# Shaping a minibinder against a CheY-like receiver

The target was the CheY-like receiver of a two-component response regulator from Campylobacterales. Its binding site spanned several helices and neighbouring loops, mixing hydrophobic and charged side chains.

Target sequence: MNASMKEIIVYCNSIELLYVEDNEEARQFTMELLSRFFKNIAVCENGLEALEIFKVKDISLIMSDINMPKMDGIEMSKKIRDINQDVPIILLSAHNESSFKDSANHAGVTDYLEKPLNLSRLIELLNSFANQQDMEK

Starting 79-residue minibinder: DEEEEESYERIKRDILALIEQAVSLIEELKDPEIKEKALRRFEKIIKDLDHKSALEIASQFIDLSFDVYMKLEEEEEQQ

A model of the two together, with the target as the first chain:
């Protein structure tokens, strides 16, 4: 079943997103889109900061760049899986990049989106999460 | 200089992707009056490319795409 845009926004407003991106310009571009869906976004600049935030906040969805200083997105994913097996982890890749997927799958990453975020592709992804909650009746 | 060129090329690529997204969504609209209004708004953003920052332009294309998506959803509900 497909959720309407209103249902997707209700879902997104009910959770806190952890968004991890070290590049200021890329972060600003992505936030322009993400803020249309999410009311509550914790923004971090690397995997170490993200891991610390995840430990103290009730994060329901993670979106992270892959290549970041201090701790990259794949290493971050491994460490988050040490404390939470279920939270969806979405890695943001460069266009047409797929070389990271084997390592990311072993790290427990849930899915992938290409940068810059495409509205329709983001809606498809969020719809899958919103429907999982509704389908649990 | 290479970092600045790579950043510029990334920004250009990102803006072109936002343009393509907006055009693709607008082309799906069936109501000709709604489609015409969306195209006029698109053209206004295009005219501003040289006069506004990349972030302002990105925000405007994202707004347009979001609004058009909502209209497409309304068309599907009305069949």
């Amino acid at each position: 079943m497909n959720a309407s845009m209103k249902e997707i926004i209700v879902y997104c407003n009910s959770i806190e997103l952890l968004y991890v991106e070290d590049n200021e310009e890329a972060r600003q571009f992505t936030m322009e889109l993400l803020s249309r869906f999410f009311k509550n976004i914790a923004v971090c600049e690397n995997g170490l900061e993200a891991l610390e935030i995840f430990k103290v906040k009730d994060i329901s969805l993670i979106m992270s760049d892959i290549n970041m200083p201090k701790m990259d997105g794949i290493e971050m994913s491994k460490k988050i899986r040490d404390i939470n097996q279920d939270v969806p982890i979405i890695l943001l890749s460069a266009h047409n990049e797929s070389s990271f997927k084997d390592s990311a799958n072993h790290a427990g990453v849930t899915d992938y989106l290409e940068k810059p975020l495409n509205l329709s592709r983001l809606i498809e992804l969020l719809n899958s999460f919103a429907n999982q909650q509704d389908m649990e009746k | 200089d290479e970092e600045e060129e790579e950043s510029y090329e990334r920004i250009k690529r990102d803006i072109l992707a936002l343009i393509e997204q907006a055009v693709s969504l607008i082309e799906e609209l069936k109501d000709p009056e709604i489609k015409e209004k969306a195209l006029r708004r698109f053209e206004k953003i295009i005219k501003d490319l040289d006069h506004k920052s990349a972030l302002e332009i990105a925000s405007q294309f994202i707004d347009l795409s979001f609004d058009v998506y909502m209209k497409l959803e309304e068309e599907e509900e009305q069949q």

The binder's first helix lay against target Glu25, Phe29 and the loop around Pro116, while its third ran from Phe29 past Arg36 to Met5. All structures and binding effects here were computed, not observed.

Each candidate carried mutations in the binder and was compared with the baseline, the best design up to that point.

## 1. Positions 63 and 66

Asp63→Ser/Phe66→Asp was predicted to be strongly deleterious, leaving no reliable pose. Asp63 had formed a salt bridge with target Arg36, and Phe66 had rested against target Met5, Arg36 and Phe37. Removing that charge pair and placing an acid in a greasy patch could both have contributed.

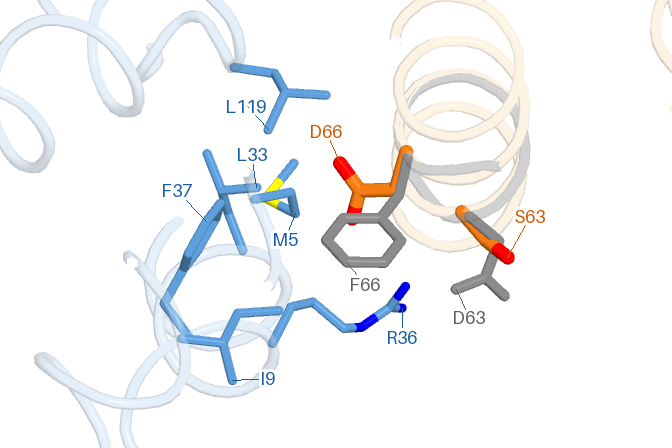
Phe66→Asp/Asp63→Ser overlaid on the baseline pose near target Met5, Arg36 and Phe37, with old side chains gray, new ones orange and target residues blue. Throughout, dashed lines are the polar contacts of just the one model drawn; the text follows the consensus of the predictions, so the two can differ.

## 2. Positions 17 and 55

Ala17→Gln/Leu55→Ala was predicted to impair binding. Gln17 made fuller contact with target Pro116, but Ala55 lost leucine's hold on target Gln28, Phe29 and Glu32. The lost packing was a plausible cause, though it was not tested alone.

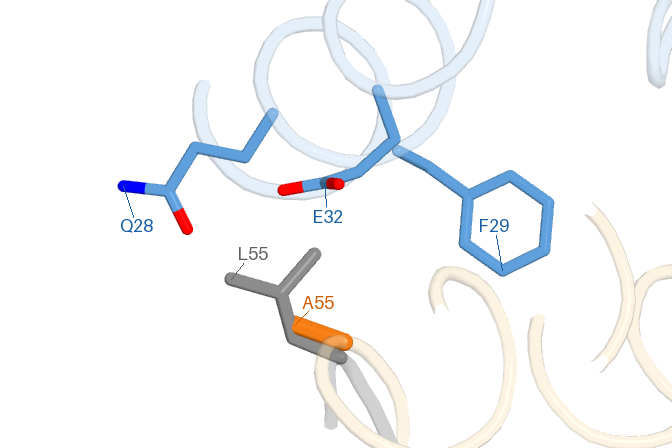
Leu55→Ala beside target Gln28, Phe29 and Glu32.

## 3. Positions 58 and 66

For Ala58→Phe/Phe66→Met, the predicted effect was positive. Phe58 offered target Phe29 an aromatic partner, while flexible Met66 kept the old contacts and also reached target Leu119. Better hydrophobic fit may have outweighed losses elsewhere, including hydrogen bonds to target Asn118 and Glu32. This candidate became the baseline.

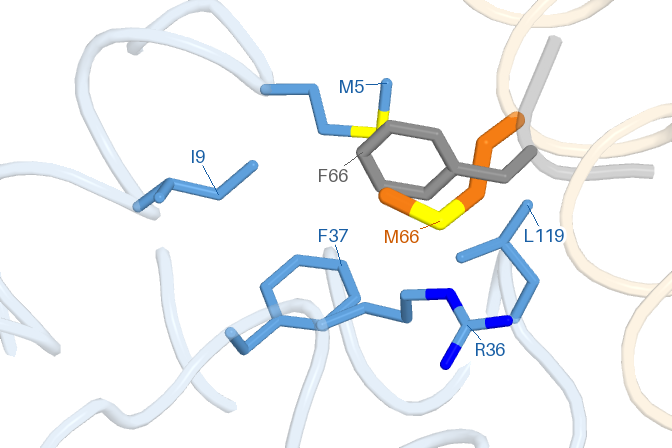
Phe66→Met among target Met5, Arg36, Phe37 and Leu119.

## 4. Positions 11 and 66

Ile11→Glu/Met66→Lys was predicted to be very harmful, and its placement was uncertain. Ile11 had touched target Glu25 and Phe29, so a glutamate there risked repulsion. Lys66 likewise brought a like charge toward target Arg36, within a largely nonpolar patch.

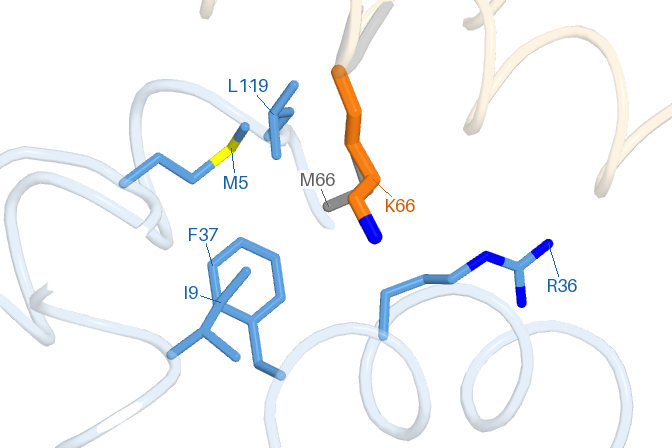
Met66→Lys overlaid on the baseline pose near target Met5, Arg36 and Phe37.

## 5. Positions 55 and 69

The predicted effect of Leu55→Ile/Tyr69→Arg was strongly negative, with no dependable binding arrangement. Tyr69 had covered target Met5, Leu119, Ser120 and Ile123, a mostly hydrophobic surface probably ill suited to arginine. Isoleucine's different branching might also have disturbed packing near target Phe29.

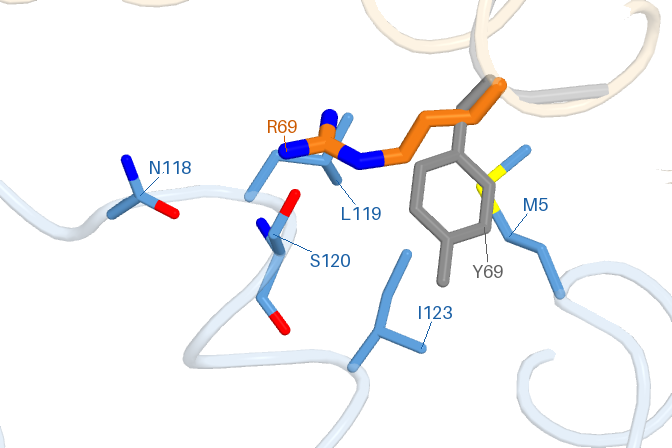
Tyr69→Arg overlaid on the baseline pose near target Met5, Leu119 and Ile123.

## 6. Positions 10 and 73

Arg10→Asn/Glu73→Pro was predicted to impair binding severely, and the complex could not be modelled confidently. Arg10 had hydrogen-bonded to target Asn23 and paired with target Glu25, a job for a long, positive side chain. Proline could not replace Glu73's hydrogen bond to the target's Met5 backbone and might have distorted the helix.

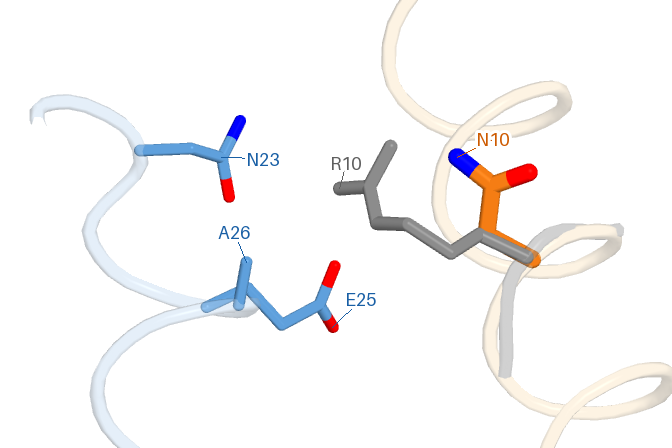
Arg10→Asn overlaid on the baseline pose near target Asn23, Glu25 and Ala26.

## 7. Positions 58 and 63

Phe58→Arg/Asp63→Gln was predicted to be highly deleterious, although contacts survived. Arg58 still lay against target Phe29, Gln63 hydrogen-bonded to target Arg36, and binder Ser59 regained its bond to target Glu32. These were apparently poor substitutes for an aromatic ring and a salt bridge.

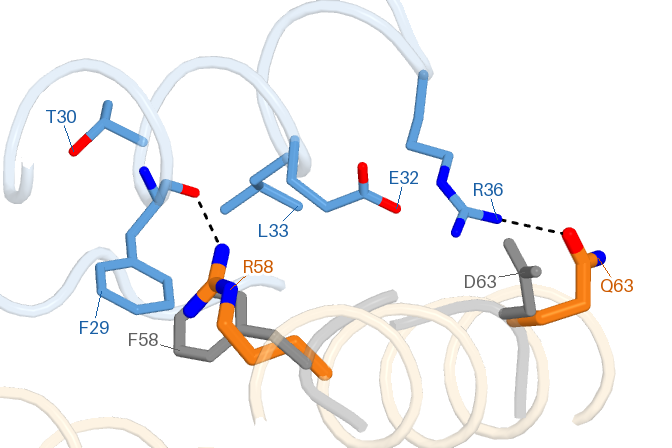
Phe58→Arg/Asp63→Gln beside target Phe29, Glu32 and Arg36.

## 8. Positions 69 and 73

With Tyr69→Arg/Glu73→Gln, the predicted effect was sharply negative and the pose unresolved. Glutamine could in principle have preserved the bond to the target's Met5 backbone. Suspicion therefore fell on arginine, which again replaced the ring covering target Leu119 and Ile123.

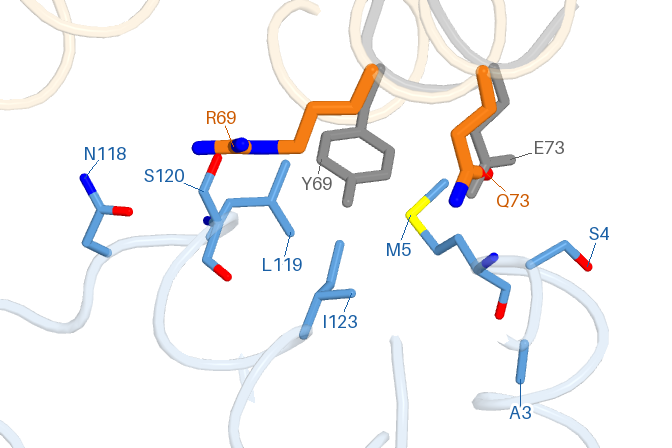
Tyr69→Arg/Glu73→Gln overlaid on the baseline pose near target Ser4, Met5 and Ile123.

## 9. Positions 63 and 66

Asp63→Trp/Met66→Tyr was predicted to be very harmful and gave no trustworthy pose. Tryptophan removed the charge that had paired with target Arg36. Since phenylalanine had been accommodated at position 66, any trouble from tyrosine may have come from its hydroxyl or from crowding beside Trp63.

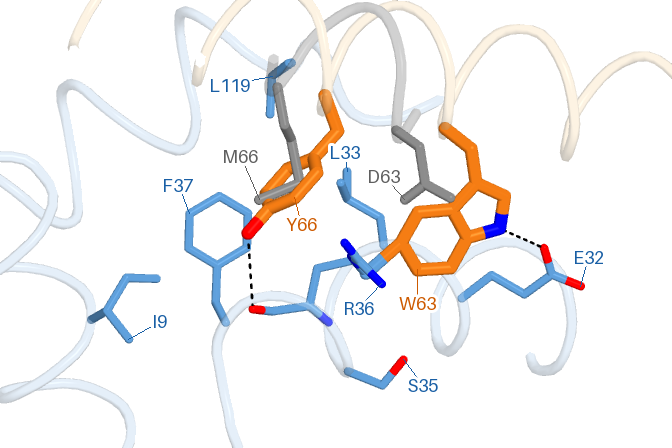
Met66→Tyr/Asp63→Trp near target Leu33, Arg36, Phe37 and Leu119.

## 10. Positions 17 and 62

Ala17→Thr/Ile62→Met was predicted to impair binding greatly. Thr17 stayed against target Pro116, and Met62 kept isoleucine's contacts with target Leu33 and Arg36 but lost Glu32. Binder Glu73 gained packing against target Met5. These modest shifts did not explain so large a drop.

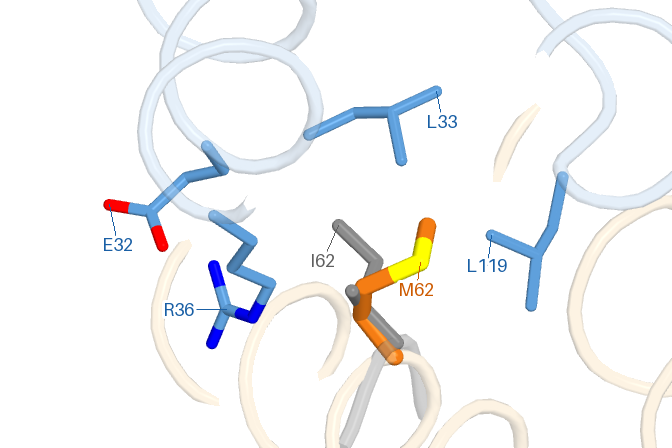
Ile62→Met beside target Glu32, Leu33 and Arg36.

## 11. Positions 55 and 69

A large negative effect was predicted for Leu55→Phe/Tyr69→Asp, with no convincing placement. Short, charged aspartate seemed unable to cover target Met5, Leu119 and Ile123 as tyrosine had. Phenylalanine may also have fitted poorly where leucine had met target Gln28, Phe29 and Glu32.

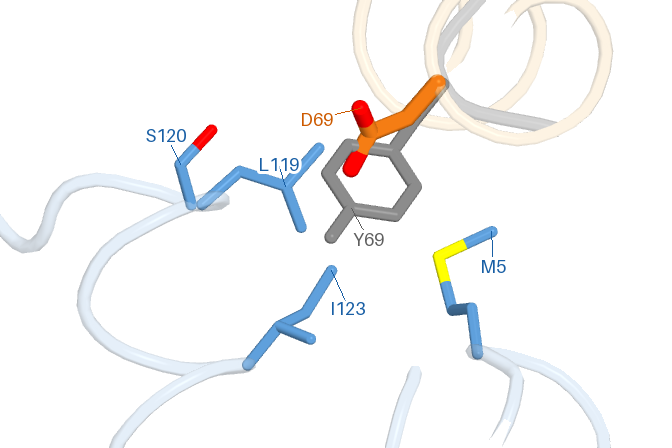
Tyr69→Asp overlaid on the baseline pose near target Met5, Leu119 and Ile123.

## 12. Positions 63 and 69

Asp63→Tyr/Tyr69→Lys was predicted to be strongly deleterious, and docking was uncertain. The pair gave up both the acid facing target Arg36 and the ring over target Ile123. Every charged replacement of Tyr69 had fared badly, though always alongside another mutation.

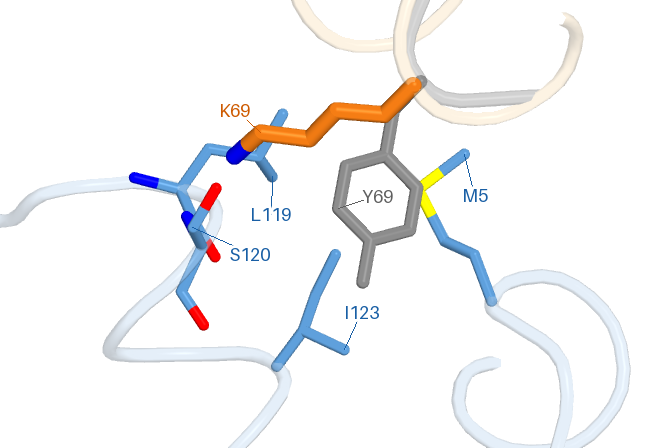
Tyr69→Lys overlaid on the baseline pose near target Met5, Leu119 and Ile123.

## 13. Positions 18 and 65

Leu18→Met/Ser65→Ala was predicted to be beneficial. Met18 grazed target Leu117, whereas leucine had made no lasting contact, and Ala65, like serine, only brushed target Leu119. Binder Arg13 gained contact with target Pro116 and binder Gln21 bonded to the target's Leu117 backbone, while some other packing was lost. The benefit may have been indirect, perhaps through repacking or alanine's preference for helices. Both mutations joined the baseline.

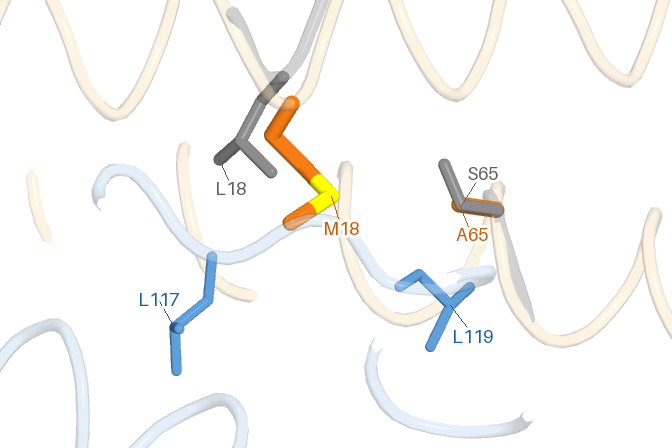
Ser65→Ala/Leu18→Met beside target Leu117 and Leu119.

## 14. Positions 59 and 66

The predicted effect of Ser59→Asp/Met66→Glu was severely negative, leaving the binder's position in doubt. Ser59 had hydrogen-bonded to target Arg36, and aspartate there risked repelling nearby target Glu32. Glu66 put charge where methionine had met target Met5, Phe37 and Leu119, echoing the aspartate and lysine candidates.

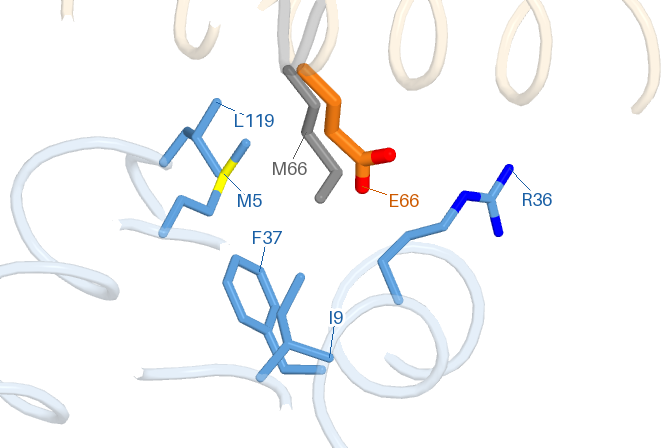
Met66→Glu overlaid on the baseline pose near target Met5, Phe37 and Leu119.

## 15. Positions 10 and 21

Arg10→Tyr/Gln21→Leu was predicted to be highly harmful, with no credible pose. Arg10 had hydrogen-bonded to target Asn23 and touched target Ala26. Gln21 had bonded to the target backbone at Leu117 and Leu119, which leucine's side chain could not do. Either loss might have loosened the first helix.

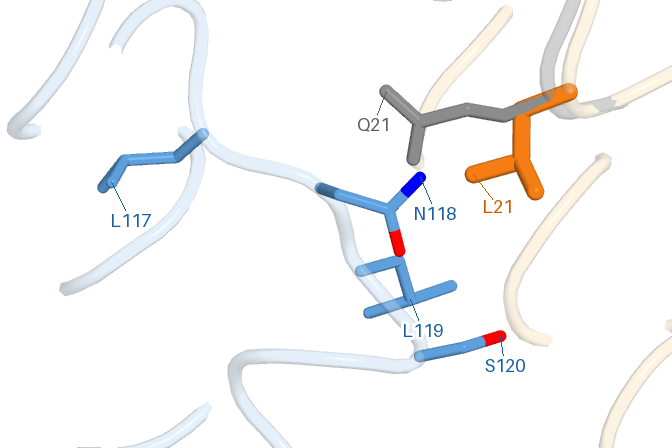
Gln21→Leu overlaid on the baseline pose near target Leu117, Asn118 and Leu119.

## 16. Positions 7 and 14

Ser7→Ala/Asp14→Tyr was predicted to improve binding. Asp14 had only skimmed target Phe29 and Pro116, whereas tyrosine settled against both and target Ala26, plausibly a better match for these nonpolar residues. Ala7 traded a hydrogen bond to target Glu25 for packing, and binder Arg10 recovered its salt bridge with that glutamate. Both mutations were kept.

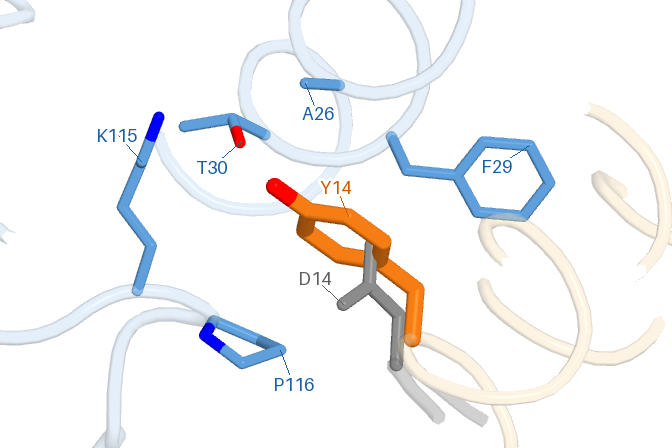
Asp14→Tyr among target Ala26, Phe29 and Pro116.

## What the predictions favored

Candidate 16 was the best overall, carrying Ser7→Ala/Asp14→Tyr/Leu18→Met/Ala58→Phe/Ser65→Ala/Phe66→Met. Its interface was confidently modelled, and it was predicted to bind far better than the starting design.

Final sequence: DEEEEEAYERIKRYILAMIEQAVSLIEELKDPEIKEKALRRFEKIIKDLDHKSALEIFSQFIDLAMDVYMKLEEEEEQQ

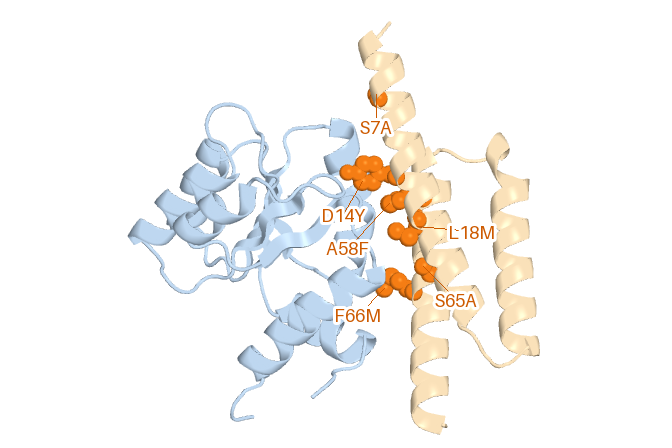
The final complex, with the target pale blue, the binder pale orange and side chains changed from the start as orange spheres.

Because mutations came in pairs, individual preferences remained inferences. The predictions favored covering two largely hydrophobic target patches. Around target Phe29, that meant aromatic rings at binder positions 14 and 58, with aliphatic Ile11 and Leu55. Around target Met5, Phe37, Leu119 and Ile123, it meant a nonpolar residue such as methionine at binder position 66 and tyrosine at 69. Between them, binder Ile62 lay against target Leu33.

The favored polar partners were binder Arg10 for target Glu25, binder Asp63 for target Arg36, and binder Gln21 and Glu73 for the target's backbone. Small residues suited binder positions 7, 17 and 65.

The predictions argued against introducing charge at binder positions 11, 58, 66 or 69, or removing those polar partners. They also urged caution with seemingly mild swaps at Leu55 and Ile62, where hydrophobic character alone did not guarantee a good candidate.